A phenylalanine on the target's first helix stands out in this site, with side chains from two binder helices gathered around it. The target is a bacterial toxin 44 domain-containing protein from Bacillaceae, and the design is a 69-residue minibinder.

Target sequence: MLSNTVKHFKYPNEVSKKIGWLLAEVIFTQWQVETAHFTSKNFKKNNNFAGQTCHPGLPLSSRGTVKPKSEGGYYIKYDDPIKGYVDFVLSHSRYDKVKTYKTANEQFKEKKDQEESK

Starting binder: MKLSKYEQKIVKKVGKATSELKEFKKKYPNNLKAVIKFAEKLTERMKKEFDDDVVIYVRAILALIIYNL

Co-folded model of the target and the binder:
């Protein structure tokens, strides 16, 4: 677990700066959960940090080679995983409430609460 | 995947911190506030040895334990 994750420790700070309000440790925790500590086929095959899935408005070329096990459909395949993650976060309303919190603990709690209520 | 000597040091120190936090959480499983405070102490210990990027990594690893992620 730690041996895989330590290779990626510098990226979350860059991504946090690009988003502007999502804290770097929150990003990295999400990535670790969603990629099974950077071992998932979706991460390796699709450059997808967060289990992000295609919606009907996306072109067929965005369909990844690995499908979600329990939901059907397709994961999104990105050429640039950092840009893909940033664009997804900035375009999805689920992050609007997280944006209102300034501390990592608050952002973690909000994300945990959203997972439990959904 | 080969780790640099610096990365090996990080993994060793973070591994010890995660073990300490897991033990603390077993003793105080229903006191999230105390668990968070203990994790902050562990993070401050790591801050003395490492730069900000490593500290962010430490916080993210400890958050997995704090919030059962």
């Amino acid at each position: 677990m730690l041996s895989n994750t330590v290779k990626h420790f510098k990226y979350p700070n860059e991504v946090s700066k690009k988003i502007g309000w999502l804290l770097a440790e929150v990003i990295f925790t999400q990535w670790q959960v969603e990629t099974a500590h950077f071992t998932s086929k979706n991460f390796k095959k699709n450059n997808n940090f967060a289990g992000q899935t295609c919606h009907p408005g996306l072109p067929l070329s965005s369909r990844g080679t690995v499908k979600p096990k329990s939901e059907g459909g397709y994961y999104i395949k990105y050429d640039d995983p950092i840009k893909g993650y940033v664009d997804f976060v900035l375009s999805h309303s689920r992050y609007d409430k997280v944006k209102t919190y300034k501390t990592a603990n608050e952002q973690f709690k909000e994300k945990k609460d959203q997972e439990e209520s959904k | 995947m080969k780790l640099s000597k610096y990365e090996q040091k990080i993994v060793k120190k973070v591994g010890k911190a995660t073990s300490e936090l897991k033990e603390f959480k077993k003793k105080y499983p229903n006191n999230l506030k105390a668990v968070i405070k203990f994790a902050e102490k562990l993070t401050e210990r790591m801050k003395k040895e490492f730069d900000d990027d490593v500290v962010i990594y430490v916080r993210a690893i400890l958050a997995l334990i704090i919030y059962n992620l």

That phenylalanine is target Phe9. The binder's opening loop and helix 1 lie along target Leu2, Val6, Lys7 and Phe9, while its helix 3 runs from there past target Glu25, Phe28 and Thr29 to Phe108. Structures and outcomes alike come from comparing computer predictions, and nothing is measured. Every replacement is made in the binder, on the running best.

## Trial 1: position 7

With glutamate 7 to aspartate, the modelled complex seems more loosely bound. Binder Glu7 rests against target Val6 and forms a salt bridge with target Lys7. Aspartate keeps the charge but is a carbon shorter, so it may fall short of the lysine, though the variant cannot be placed reliably. Glu7 stays.

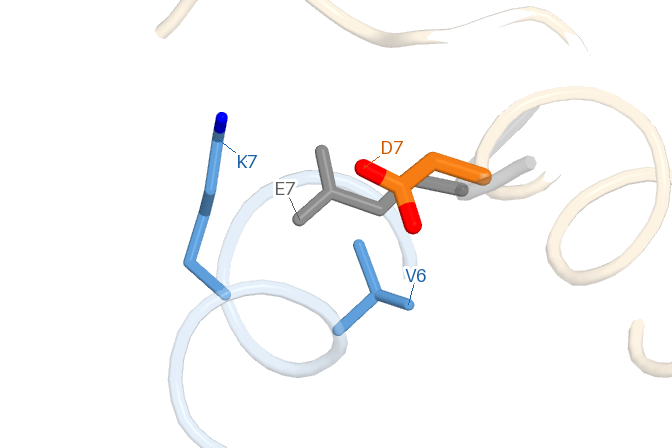
Glutamate 7 to aspartate, overlaid on the earlier pose, with the old side chain gray, the new one orange, and target Val6 and Lys7 blue. Dashes in these pictures mark polar contacts in a single prediction; the description keeps to bonds found in a majority of the models.

## Trial 2: positions 11 and 64

For valine 11 to proline with leucine 64 to methionine, the predicted direction of binding is downward. Binder Val11 touches target Leu2 and Val6, and binder Leu64 touches target Thr29. The variant has no dependable pose. Proline may distort helix 1, but its effect cannot be separated from methionine's. Neither is kept.

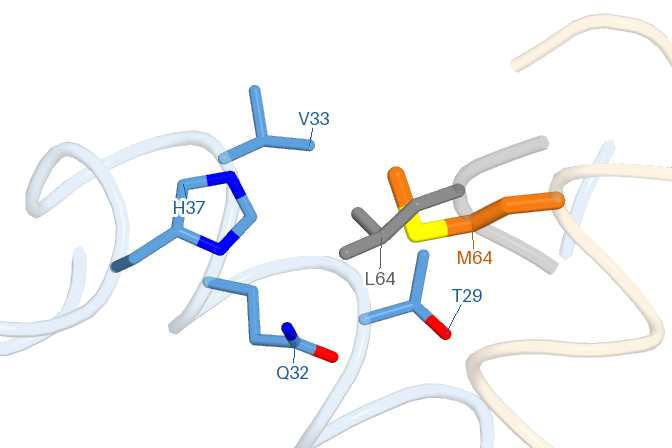
Leucine 64 to methionine, with target Thr29, Gln32, Val33 and His37.

## Trial 3: positions 1 and 60

The way I see it, methionine 1 to glutamine with alanine 60 to serine is a predicted gain for binding. Binder Met1 only leans on target Lys7, whereas glutamine hydrogen bonds to it. Binder Ala60 meets target Glu25, Phe28 and Thr29; serine retains the Phe28 contact and hydrogen bonds to target Gln32. Either new polar pairing could explain the gain, and both replacements carry forward.

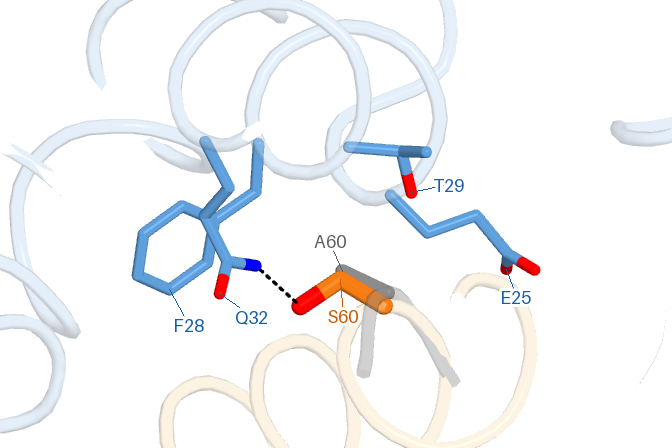
Alanine 60 to serine, with target Glu25, Phe28, Thr29 and Gln32.

## Trial 4: positions 11 and 56

Once valine 11 to asparagine and isoleucine 56 to lysine are made, binding is expected to fall far below the running best. Binder Asn11 keeps target Val6 but loses Leu2. Binder Lys56 hydrogen bonds to target Asn13 and stays against Glu25, but leaves Ala24. Lost nonpolar contact at either position may outweigh the new bond. Both are dropped.

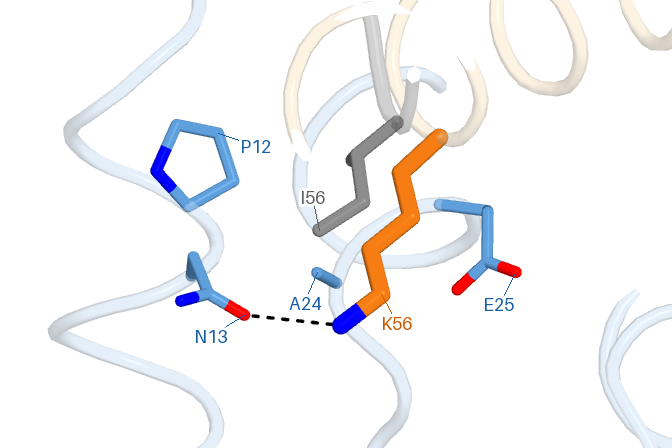
Isoleucine 56 to lysine, with target Pro12, Asn13, Ala24 and Glu25.

## Trial 5: position 63

With alanine 63 to leucine, the modelled complex seems about as tightly bound. Binder Ala63 only grazes target Thr29, while leucine settles against both Thr29 and Phe108. Elsewhere, binder Tyr6 leaves target Phe9. The added packing brings no clear net benefit, so the running best is unchanged.

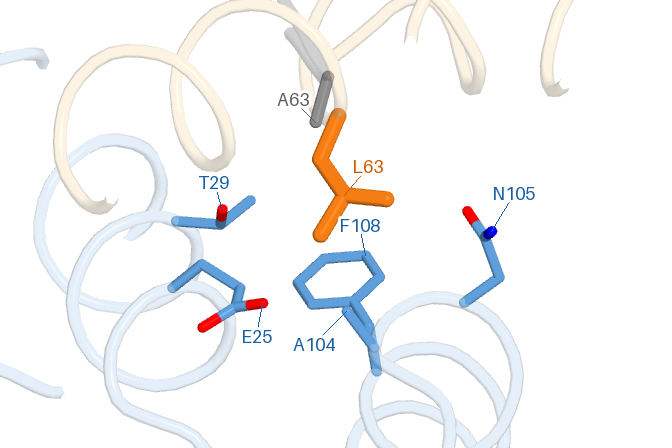
Alanine 63 to leucine, with target Thr29, Ala104, Asn105 and Phe108.

## Trial 6: position 57

For tyrosine 57 to phenylalanine, predicted binding moves upward. Binder Tyr57 hydrogen bonds to target Thr5 and the backbone of Leu2 and Val6. Phenylalanine gives up those bonds, keeps the ring among target Thr5, Val6, Phe9 and Phe28, and adds packing against Leu2. I infer that burying a hydroxyl in this largely nonpolar pocket costs more than its bonds return. Phe57 carries forward.

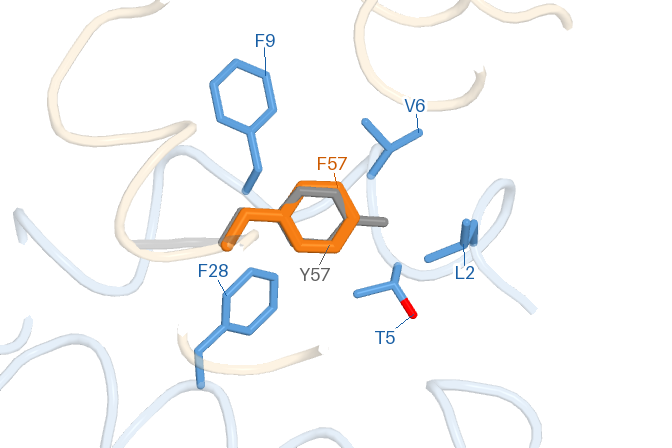
Tyrosine 57 to phenylalanine, with target Leu2, Thr5, Val6, Phe9 and Phe28.

## Trial 7: positions 57 and 67

As I read it, phenylalanine 57 to leucine with tyrosine 67 to leucine is a gain for predicted binding. Binder Leu57 reaches only target Phe9 and Phe28, leaving the rest of the pocket. Binder position 67 trades a hydrogen bond with target Asn105 for nonpolar contact with Phe108. That trade may be the source of the gain, though it is not tested alone. Both leucines are kept.

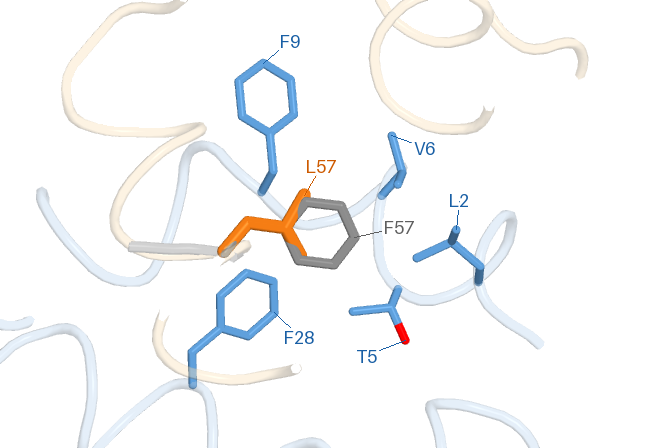
Phenylalanine 57 to leucine, with target Leu2, Thr5, Val6, Phe9 and Phe28.

## Trial 8: position 4

Once serine 4 to threonine is made, binding is expected to stay level with the running best. Neither side chain holds a lasting contact with the target from this binder loop, so the extra methyl group probably has nothing to meet. Ser4 stays.

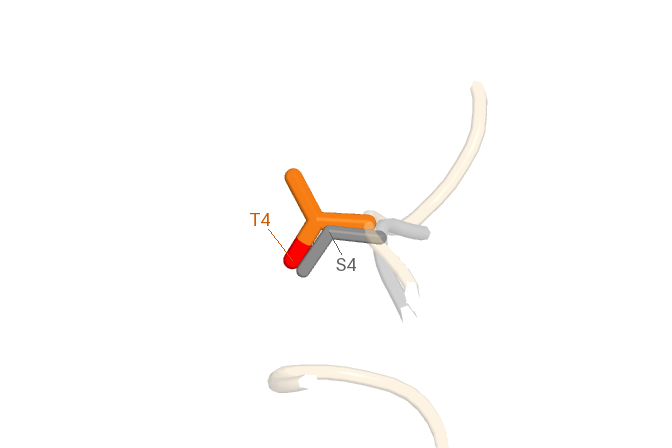
Serine 4 to threonine, with no target residue near enough to draw.

## Trial 9: position 63

With alanine 63 to leucine on the current design, the modelled complex seems more tightly bound. Binder Ala63 just brushes target Glu25, whereas leucine lies against Thr29 and Ala104. In trial 5 it met target Phe108 instead of Ala104. Binder Leu67 now covers Phe108, so the two leucines may complement each other, which would explain the different outcome. Leu63 carries forward.

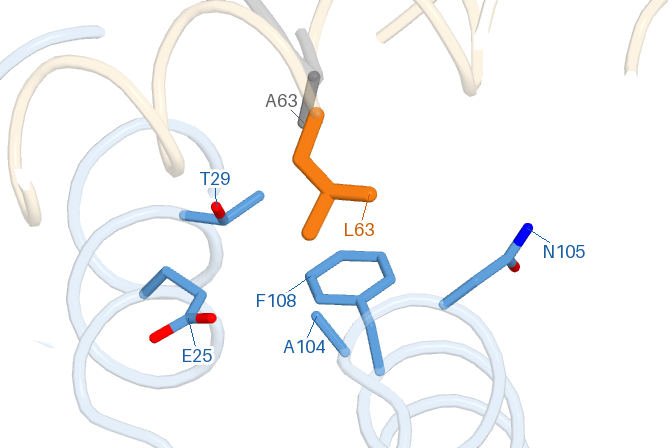
Alanine 63 to leucine, with target Glu25, Thr29, Ala104 and Phe108.

## Trial 10: position 59

For arginine 59 to leucine, predicted binding shows no clear movement. Binder Arg59 lies against target Glu25, without the salt bridge it has in the starting design, and leucine makes the same contact. The charge seems to add little here. Arg59 stays.

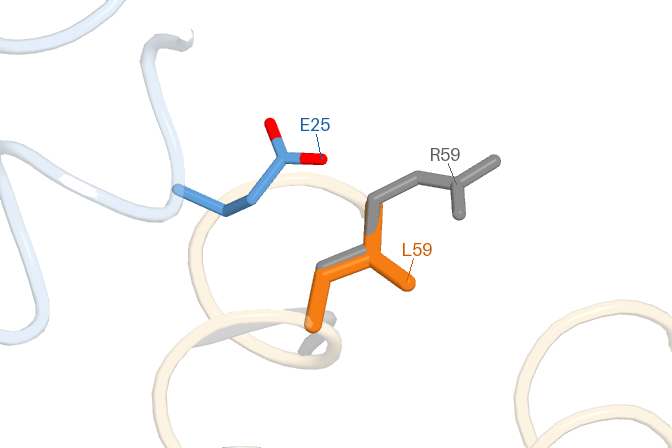
Arginine 59 to leucine, beside target Glu25.

## Trial 11: position 61

To my eye, isoleucine 61 to glutamate is a non-event for predicted binding. Both side chains touch target Leu2, and glutamate adds a hydrogen bond to target Gln32. The cost of drawing a charge partly out of water may cancel that bond's value. Ile61 stays.

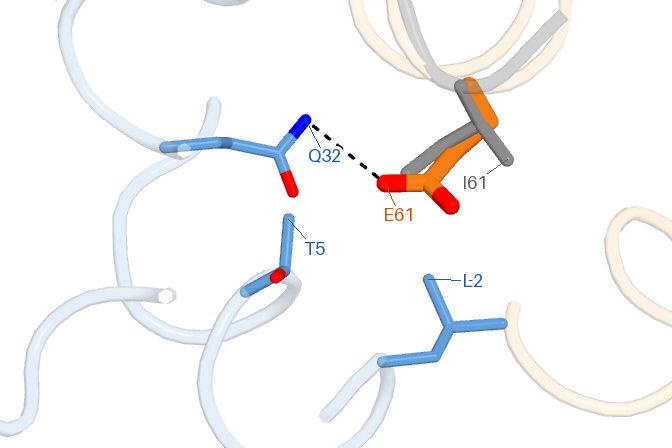
Isoleucine 61 to glutamate, with target Leu2, Thr5 and Gln32.

## Trial 12: position 60

Once serine 60 to tyrosine is made, binding is expected to drop sharply relative to the running best. Binder Ser60 fits closely against target Glu25, Phe28 and Thr29 and hydrogen bonds to Gln32. The variant's placement is too uncertain to read, but a large ring probably cannot fit where the helices come so close. Ser60 stays.

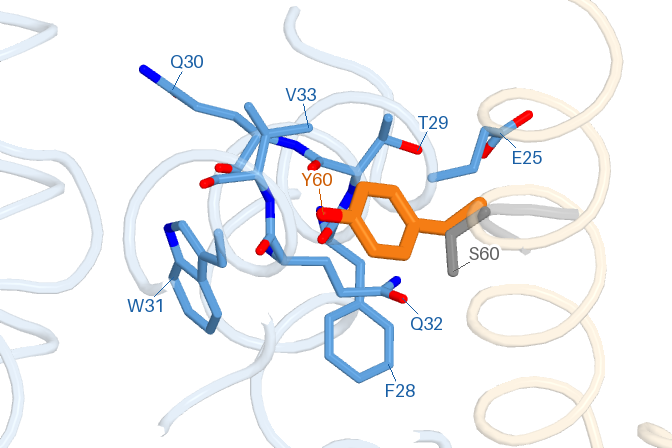
Serine 60 to tyrosine, overlaid on the earlier pose, with target Glu25, Phe28, Thr29 and Gln32.

## Trial 13: positions 63 and 67

With leucine 63 to alanine and leucine 67 to isoleucine, the modelled complex seems more loosely bound. The binder leucines cover target Thr29, Ala104 and Phe108, and neither successor keeps a stable contact. Alanine is probably too short, and isoleucine, which branches nearer the backbone, may lack the shape to reach. Both leucines stay.

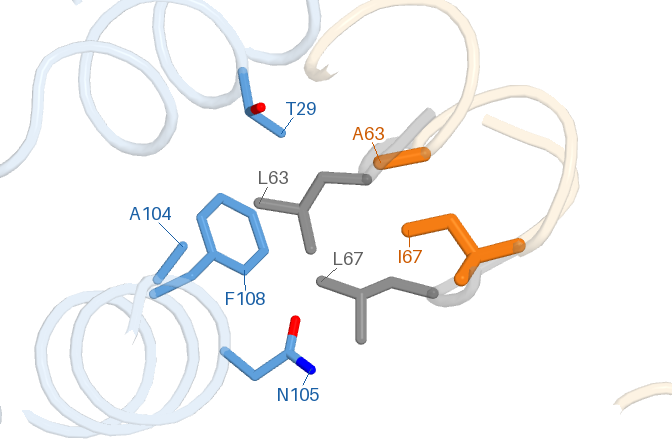
Leucine 63 to alanine and leucine 67 to isoleucine, with target Thr29, Ala104, Asn105 and Phe108.

## Trial 14: positions 3 and 61

For leucine 3 to histidine with isoleucine 61 to proline, the predicted direction of binding is steeply downward. Binder Leu3 spans target Ser3, Val6 and Lys7, while histidine only skims Ser3. Binder Pro61 loses target Leu2, and binder Ile10 leaves target Val6 and Phe9. Proline may bend helix 3 and shift the interface, though histidine could share the blame. Neither is kept.

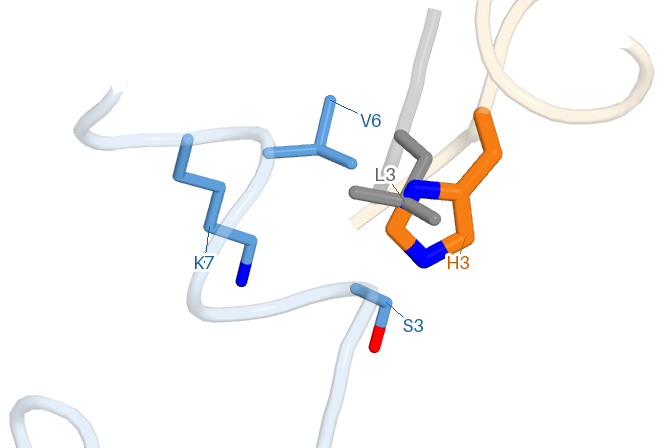
Leucine 3 to histidine, with target Ser3, Val6 and Lys7.

## Trial 15: positions 6 and 57

The way I see it, tyrosine 6 to glutamate with leucine 57 to phenylalanine is a predicted gain for binding. Binder Tyr6 hardly reaches target Phe9, and glutamate finds no regular partner. Binder Phe57 regains target Leu2, Thr5 and Val6, while binder Glu7 recovers its salt bridge with target Lys7. The refilled pocket is a plausible cause, but the new charge may also help. Both carry forward.

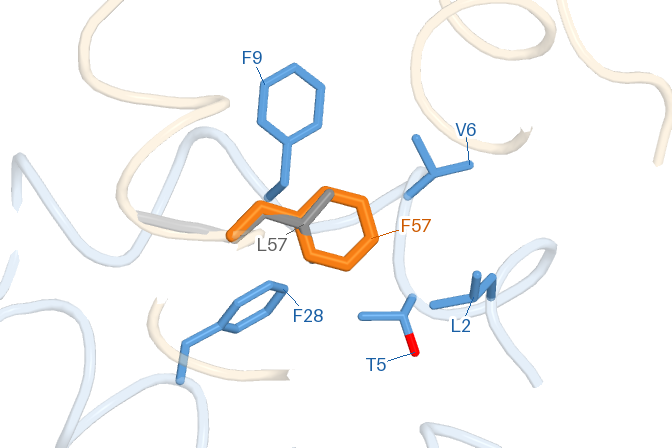
Leucine 57 to phenylalanine, with target Leu2, Thr5, Val6, Phe9 and Phe28.

## Trial 16: positions 56 and 63

Once isoleucine 56 to leucine and leucine 63 to glycine are made, binding is expected to decrease greatly relative to the running best. Binder Leu56 keeps target Ala24 but exchanges Asn13 for Pro12 and Glu25. Binder Gly63 has no side chain to meet target Thr29 and Ala104, and may also loosen helix 3. Either replacement could contribute, and both are dropped.

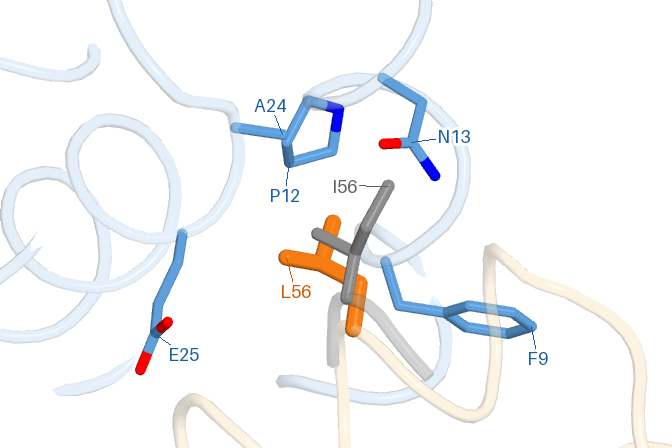
Isoleucine 56 to leucine, with target Pro12, Asn13, Ala24 and Glu25.

## Trial 17: positions 18 and 57

With threonine 18 to isoleucine and phenylalanine 57 to leucine, the modelled complex seems more loosely bound. Binder Thr18 has no settled contact, and isoleucine only brushes target Leu2. Binder Leu57 again gives up target Leu2, Thr5 and Val6. This fits a pocket that prefers the ring, and suggests that trial 7 gains despite its leucine at 57. Neither is kept.

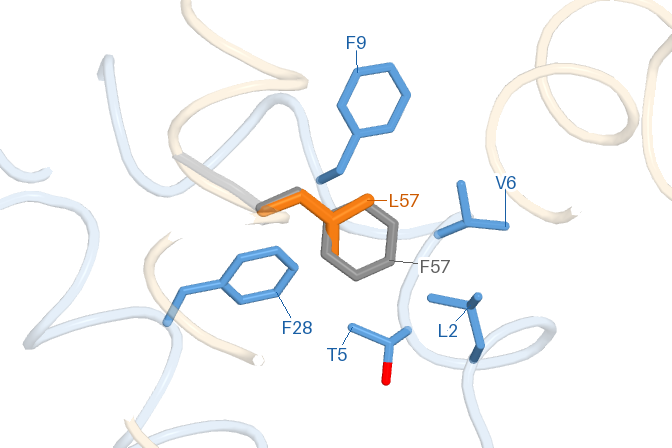
Phenylalanine 57 to leucine, with target Leu2, Thr5, Val6, Phe9 and Phe28.

## The resulting design

The overall best comes from trial 15 and is predicted to bind far better than the start, with a confidently modelled interface. It differs from the starting binder at Gln1, Glu6, Phe57, Ser60, Leu63 and Leu67.

Final binder: QKLSKEEQKIVKKVGKATSELKEFKKKYPNNLKAVIKFAEKLTERMKKEFDDDVVIFVRSILLLIILNL

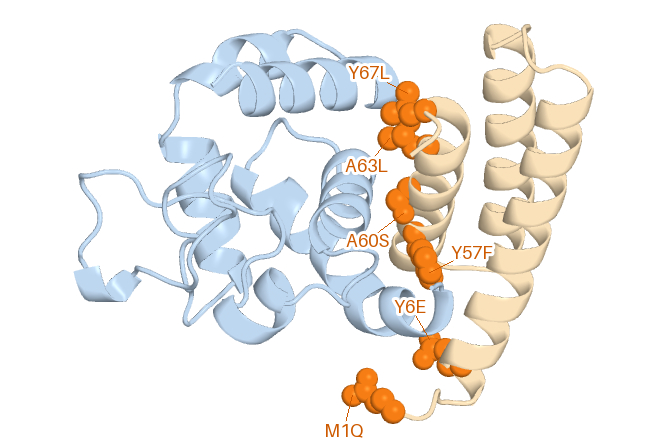
The whole final complex, with the target pale blue, the binder pale orange, and side chains that differ from the start as orange spheres.

## What this target wants

The predictions favor a mostly nonpolar face on binder helix 3. At position 57 they favor phenylalanine, filling the pocket of target Leu2, Thr5, Val6, Phe9 and Phe28 without a hydroxyl. Position 60 suits a small residue, with serine able to bond to target Gln32. Leucines at 63 and 67 together cover target Thr29, Ala104 and Phe108.

Around this core, they favor the reach of binder Glu7 toward target Lys7. They also lean toward keeping binder Leu3, Val11 and Ile56, although that evidence comes only from paired replacements. Binder positions 4, 59 and 61 accept threonine, leucine and glutamate respectively, with little predicted effect.

The predictions argue against bulk at binder position 60 and a shorter acid at 7. Less directly, they argue against polar residues at 11 and 56, trimming the leucine at 63, and proline or glycine within the contacting helices.